# A nanobody against a transcription initiation factor IIB family protein

The surface this nanobody covers is a group of helices, a neighboring loop and the C-terminal tail of a transcription initiation factor IIB family protein, possibly a single domain of it. Every structure here is computed, and every effect on binding is judged from those models without any measurement.

Target: MYSARDQVENEEWLAELDRASSRLDVSRQVVSRAGDLFLTHLPDEERSKRAVLAASLYVATLTESERRSQGDVAEAMEVSRLTIQQRWKEILDSTGLEPPSW

Starting nanobody: QVQLQESGGGLVQPGGSLRLSCIASGRTFSILAMGWFRQVPGKERTFVSGIELDGGITYYVNSVKGRFTISRDRAKNTVYLQMNSLKPEDTAVYYCAAYDLLLGKYYWGQGTQVTVSS

Predicted structure:
């Protein structure tokens, strides 16, 4: 879980999320979910936050049924697709959704 | 909601090759991955190969590594299984599978027979 302090301390990243989500034309439900996932998975290092946010946004598009490809999310978040691929399953695990067993 | 149609099965000699195809249609929005399972009469379906549709990551059961290659045509919503160096133990009904992330379950095709016999 995350605190109100986490929200305040990361408000610039949440603003970046709003901008990227506008570029993807996703709903406020996706934005809200991505923010929750991001704040729940905050990394120790500031330099990792863009990657975690990008992966959180991708997962949010899956959970809210407004799917965007990893490539489109990566473009909107100015990260590589590999950045999302390396992190998204760990974030998905917290949602209760399961990837296939293989 | 999702329909899968396989093709490409048949009878082939040991050492031969076949290429299976599977086209997905319908409401494919939440399909995360597609792949192939196979079943010998009297036994449960077993995993052969799979591919993640967004990341392109591929998976193989050990017994087919180096002989089988899974691939996809994103534009045609189609997945292929190139099967080389076929052995009699590869004989089975091959089923295309699509995994729906939101439902947590598989959709299945009707199956296509692959028979490897001299």

Numbering runs sequentially along each chain, with no antibody scheme. Each variant is built on the best design so far and compared with it.

## CDR1 and the target's Arg67 loop

Given F29L, the model expects improved binding. The binder's Phe29 makes a backbone hydrogen bond to the target's Arg67, whereas leucine only grazes Ser65 and Arg67. These contacts don't explain the gain, but Leu29 is carried forward.

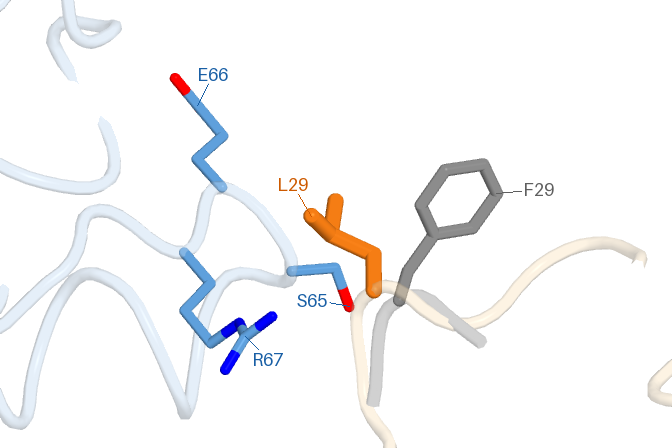
F29L beside target Ser65, Glu66 and Arg67, with the old side chain gray, the new one orange and target residues blue. These views use one predicted model apiece and draw its polar contacts as dashes; a bond that most other predictions lack is treated as absent in the text.

The thing to know about S30I is that it weakens the predicted interaction. The binder's Ser30 has no steady contact, and isoleucine just brushes target Ser65. A greasy side chain may gain too little burial at this polar edge, so serine stays.

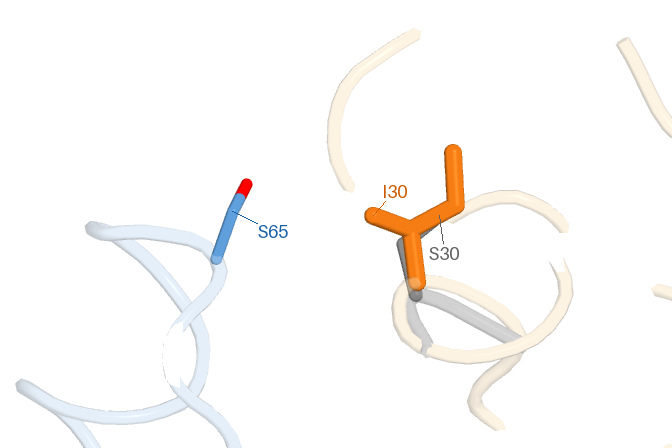
S30I with target Ser65.

## CDR2 and the polar face of the helices

With I57D, the binder is predicted to bind more avidly. Its Ile57 hardly reaches target Gln85, while aspartate forms a salt bridge with Arg81 and both hydrogen-bonds to and rests against Gln85. An acid seems a much more natural partner for this basic, polar patch. Asp57 joins the best design so far.

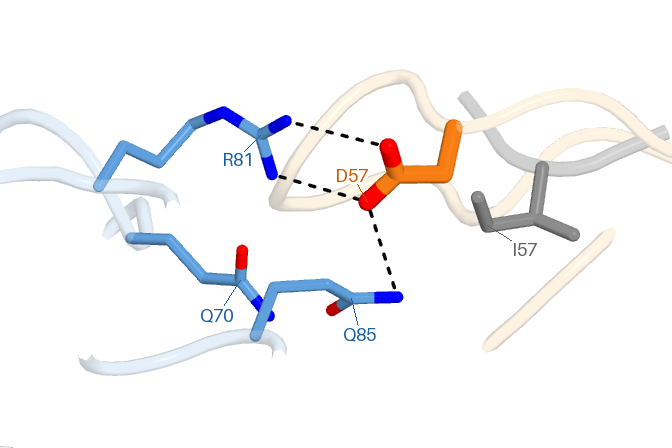
I57D among target Gln70, Arg81 and Gln85.

The computed outcome of E52K + Y106W is a large loss. The binder's Glu52 normally pairs with target Gln85 and Lys89, and its Tyr106 with Ser101 and Trp102. This variant can't be docked reliably, so there are no new contacts to read. Lysine facing Lys89 could be repulsive, but neither change is isolated, and both are dropped.

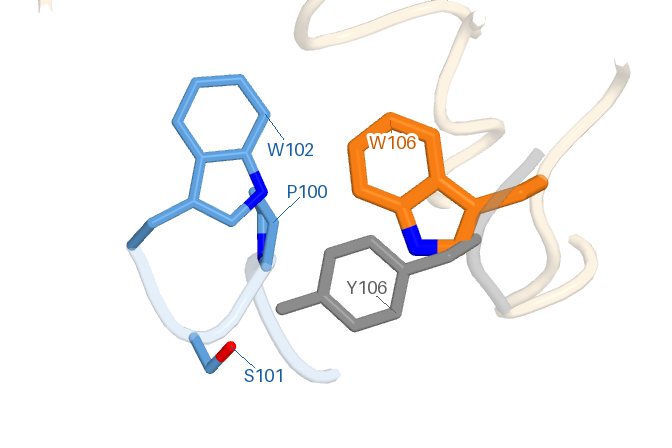
Y106W with target Pro100, Ser101 and Trp102.

Given D54E + D57Y, the model expects greatly diminished binding. The binder's Asp54 engages target Tyr58, Arg67 and the Gln70 backbone, but glutamate only lies against Ser69. Tyr57 reaches Gly71 and Arg81 without the former salt bridge, and binder Glu52 loses its polar bonds too. The acidic network appears to unravel, and the pair is discarded.

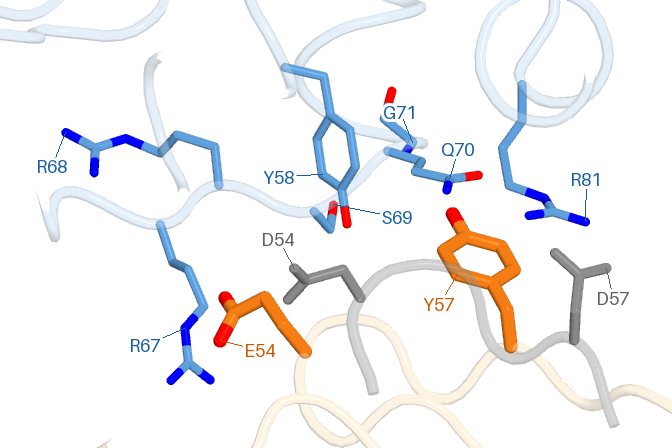
D54E + D57Y with target Tyr58, Arg67, Ser69, Gln70, Gly71 and Arg81.

E52D sharply weakens the predicted interaction. Aspartate keeps the charge but is one methylene shorter, and the binder loses this position's hydrogen bond to target Gln85 and salt bridge to Lys89. Reach evidently matters as well as charge, so Glu52 stays.

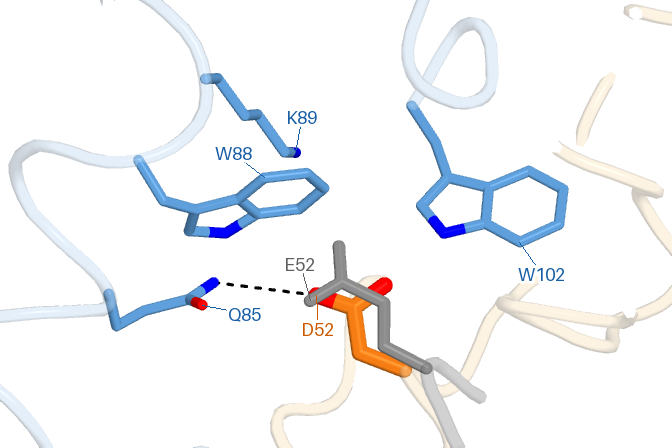
E52D with target Gln85, Trp88, Lys89 and Trp102.

## The hydrophobic patch and its polar rim

With L29T + L101I, the binder is expected to bind more avidly. Its Thr29 makes a backbone hydrogen bond to target Arg67, as Leu29 also does in this comparison. Leu101 lies against target Leu62, Leu92 and Leu97, while isoleucine keeps only Leu97. The contacts offer no clear reason for the gain, and neither change can claim it alone. Both are carried forward.

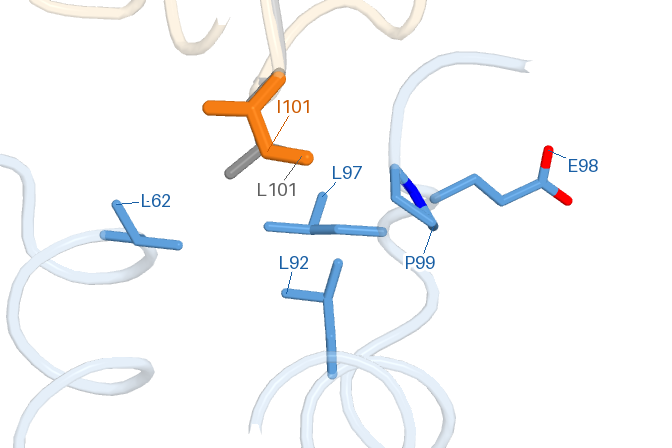
L101I with target Leu62, Leu92, Leu97, Glu98 and Pro99.

The predicted outcome of S30I + L32D is a loss. Binder position 30 only skims target Arg67 either way. Asp32 trades leucine's nonpolar contact with target Leu62 and Trp88 for a salt bridge to Arg67, which loses its bonds to binder Thr29, Ile31 and Asp54. The new acid may be competing for an arginine that is already well served. Neither change is kept.

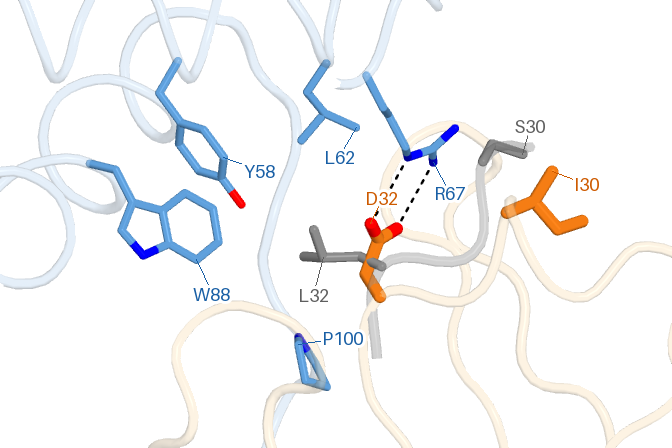
S30I + L32D with target Tyr58, Leu62, Arg67, Trp88 and Pro100.

Given L32D + L103N, the model expects much weaker binding. Binder Asp32 again leaves target Leu62 and Trp88 for Arg67, and binder Asp57 loses its bridge to Arg81. Position 103 has no steady contact before or after, which makes Asp32 the likelier cause. The pair is set aside.

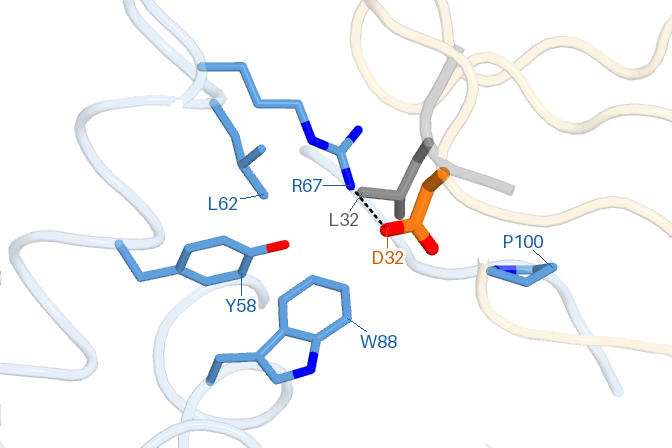
L32D with target Tyr58, Leu62, Arg67, Trp88 and Pro100.

D54E + Y99F greatly weakens the modelled interaction. Binder Glu54 keeps a salt bridge to target Arg67 but loses the hydrogen bond to Tyr58 and the backbone-to-backbone bond with Gln70. Phe99 still covers target Glu98, Pro99 and Pro100, but has no hydroxyl to bond with the Glu98 backbone. Either could be responsible, and both are reverted.

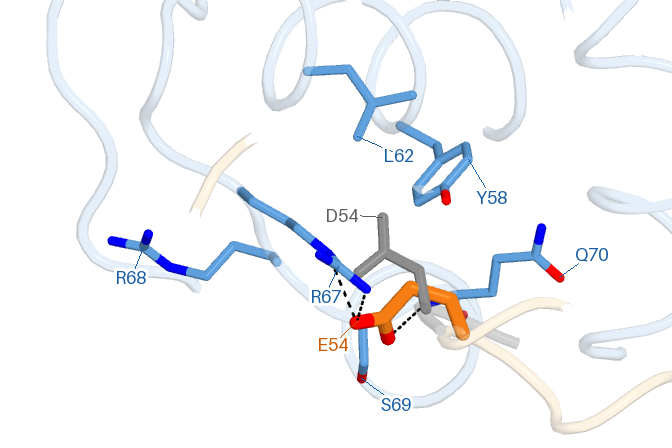
D54E with target Tyr58, Leu62, Arg67, Ser69 and Gln70.

## The target's tail and the surrounding binder loops

With G55T + Y106R, the binder is predicted to bind far less avidly. Its Thr55 presses against target Arg81, which glycine only grazes. Arg106 bonds to the target's Ser101 backbone but gives up tyrosine's contact with Trp102, and binder Glu52 loses its bridge to Lys89. Crowding in CDR2 or poorer cover for Trp102 could each contribute. Neither change stays.

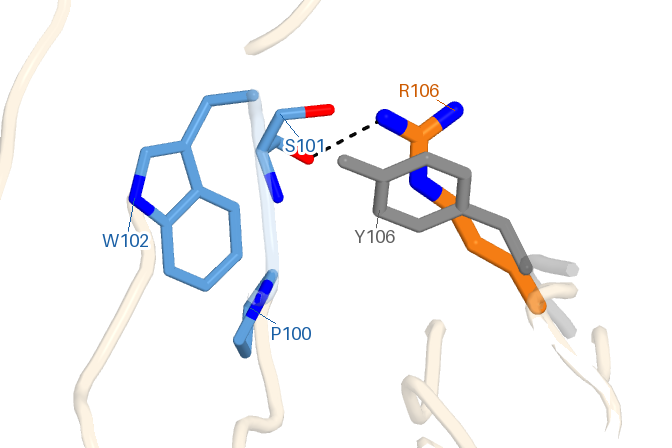
Y106R with target Pro100, Ser101 and Trp102.

The computed outcome of Y106F is a large loss. The binder's ring still meets target Trp102, but the hydrogen bonds to Ser101 go, as does the distant backbone bond between binder Asp54 and target Gln70. It is tempting to blame the missing hydroxyl, though one substitution can't establish that. Tyrosine stays.

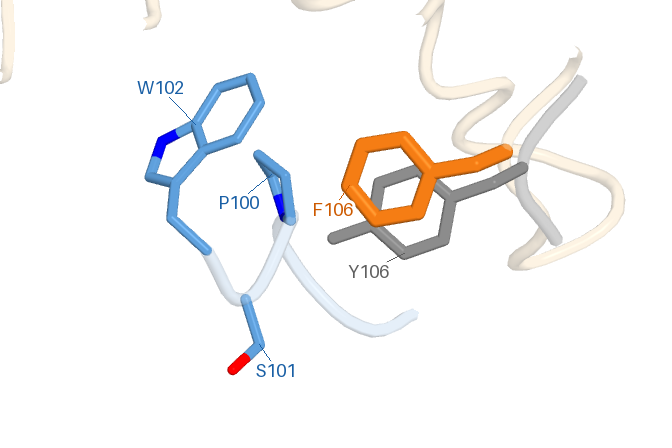
Y106F with target Pro100, Ser101 and Trp102.

Given L53W, the model expects greatly diminished binding. Binder Leu53 has no steady contact, and tryptophan merely brushes target Arg67. Meanwhile, binder Asp54 loses its backbone bond to Gln70, and Tyr59 its bond to Gln85. The bulky ring may disturb the shape of CDR2, so leucine is retained.

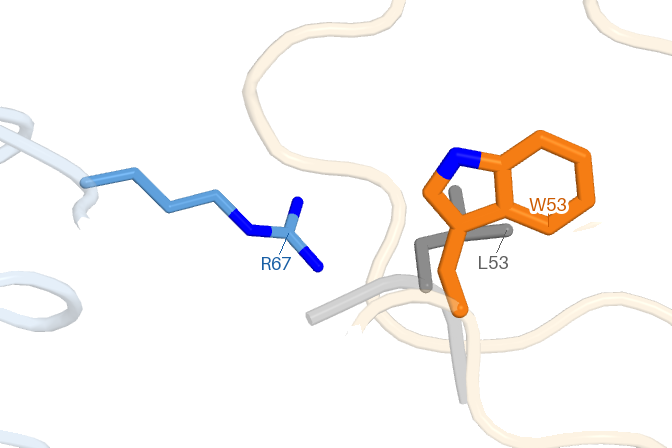
L53W with target Arg67.

L103N leaves the predicted interaction about the same and isn't adopted. Neither side chain at this binder position makes steady contact with the target. That supports Asp32 as the main problem in the earlier L32D + L103N variant.

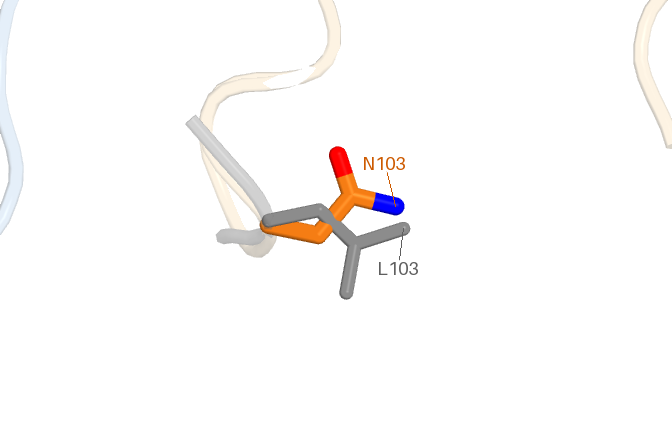
L103N, with no target residue close enough to be drawn.

With Y106M, the binder is expected to bind much as before. Methionine lies against target Trp102 and loses the Ser101 hydrogen bonds, just as phenylalanine does, so losing those bonds can't by itself explain the Y106F result. A flexible chain may settle against the tail more easily than a bare ring. With no gain, Tyr106 remains.

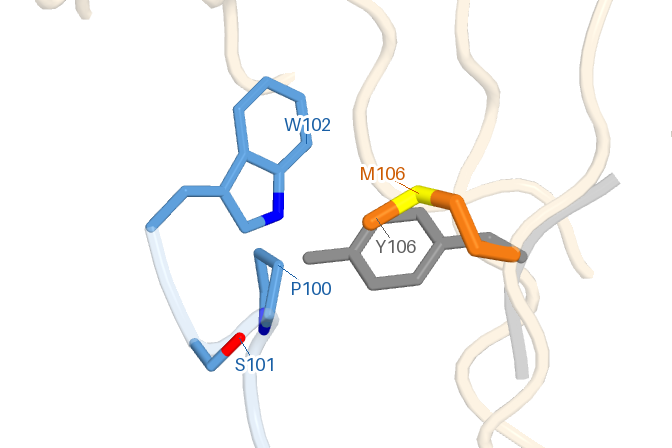
Y106M with target Pro100, Ser101 and Trp102.

The predicted outcome of G50N is essentially no change. Asparagine contacts target Trp102, which the binder's glycine scarcely reaches. Binder Ala97 and Tyr99 also gain contact with that ring, while Tyr59 loses it. This looks like an even exchange, and glycine stays.

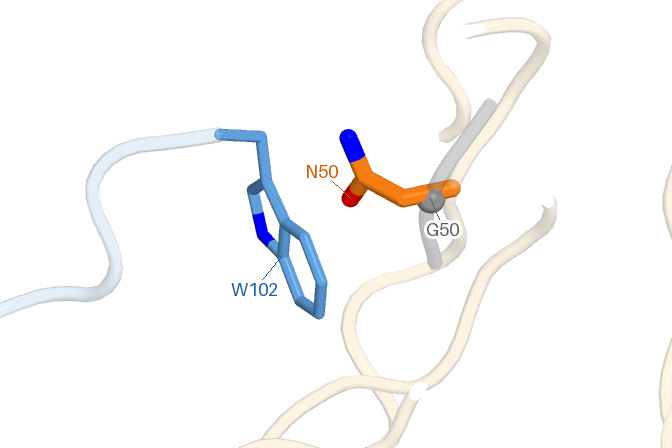
G50N with target Trp102.

## Around the target's Trp88, Gln85 and Leu97

Given L32D + G55D, the model expects much weaker binding. Binder Asp32 abandons target Leu62 and Trp88, this time without a salt bridge in return. Asp55 moves against Gln70 and Arg81, also without a bridge, and binder Glu52 loses Gln85 and Lys89. Extra acids don't seem to help simply because the surface is basic. Both are dropped.

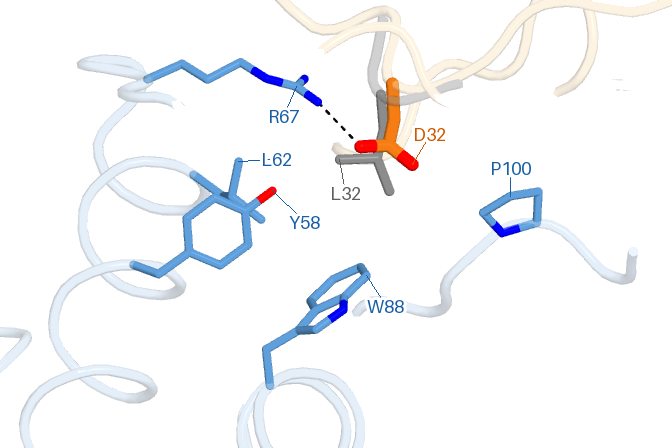
L32D with target Tyr58, Leu62, Arg67, Trp88 and Pro100.

Y59W leaves the modelled interaction about where it is. The binder's new indole keeps tyrosine's contact with target Trp102 but loses the hydrogen bond to Gln85, suggesting that this bond is dispensable here. Tyr59 is retained.

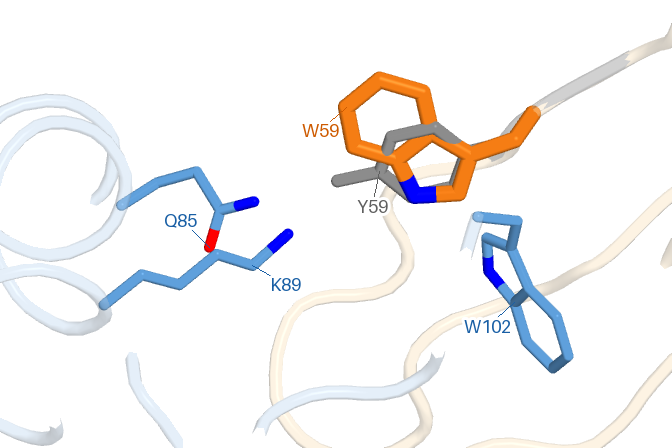
Y59W with target Gln85, Lys89 and Trp102.

With I101A, the binder is predicted to bind far less avidly. Its Ile101 rests on target Leu97, whereas alanine hardly reaches Leu97 or Glu98, and binder Asp54 also loses its backbone bond to Gln70. A methyl group is probably too small for this hydrophobic patch, so isoleucine stays.

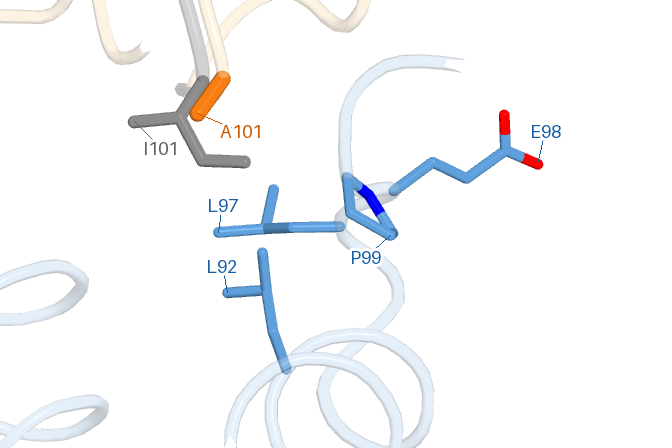
I101A with target Leu92, Leu97, Glu98 and Pro99.

## The whole interface

The best design overall is the starting nanobody with F29T + I57D + L101I. Its interface is modelled with confidence, and it is predicted to bind far better than the start.

Final nanobody: QVQLQESGGGLVQPGGSLRLSCIASGRTTSILAMGWFRQVPGKERTFVSGIELDGGDTYYVNSVKGRFTISRDRAKNTVYLQMNSLKPEDTAVYYCAAYDILLGKYYWGQGTQVTVSS

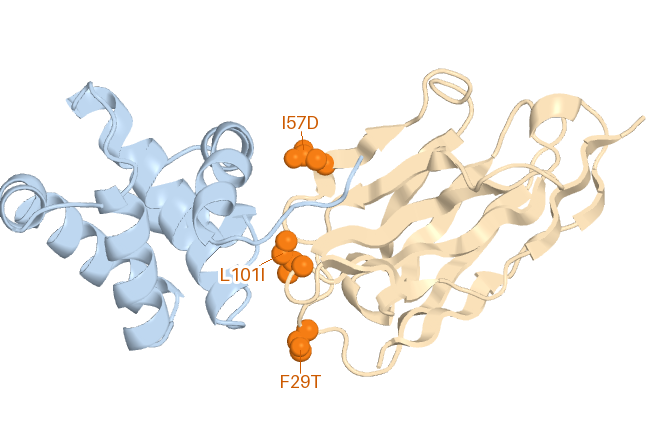
The final complex, with the target pale blue, the binder pale orange and the side chains that differ from the start as orange spheres.

On the polar face, the predictions favor precisely placed acids in CDR2. Binder Glu52 has the length to reach target Gln85 and Lys89, and Asp57 pairs with Arg81. Asp54 ties together Tyr58, Arg67 and Gln70, although its replacement is only tested alongside other changes. Its backbone bond to Gln70 disappears in several of the weakest predicted binders, so it is worth watching. CDR1 holds Arg67 through the backbones of Thr29 and Ile31.

On the nonpolar side, the models favor binder Leu32 against target Leu62 and Trp88, and a sizeable aliphatic residue at 101 against Leu97. Binder Tyr99 covers the tail's prolines, while Ala33, Phe37, Phe47, Tyr59 and Tyr106 surround target Trp102. Methionine at 106, tryptophan at 59 and asparagine at 50 or 103 are each tolerated without a predicted gain.

The predictions argue against shortening Glu52, adding bulk at 53, or placing isoleucine at 30, aspartate at 32, alanine at 101 or phenylalanine at 106. Above all, they favor keeping the hydrophobic contacts filled and the CDR2 acids within reach of their partners on the target.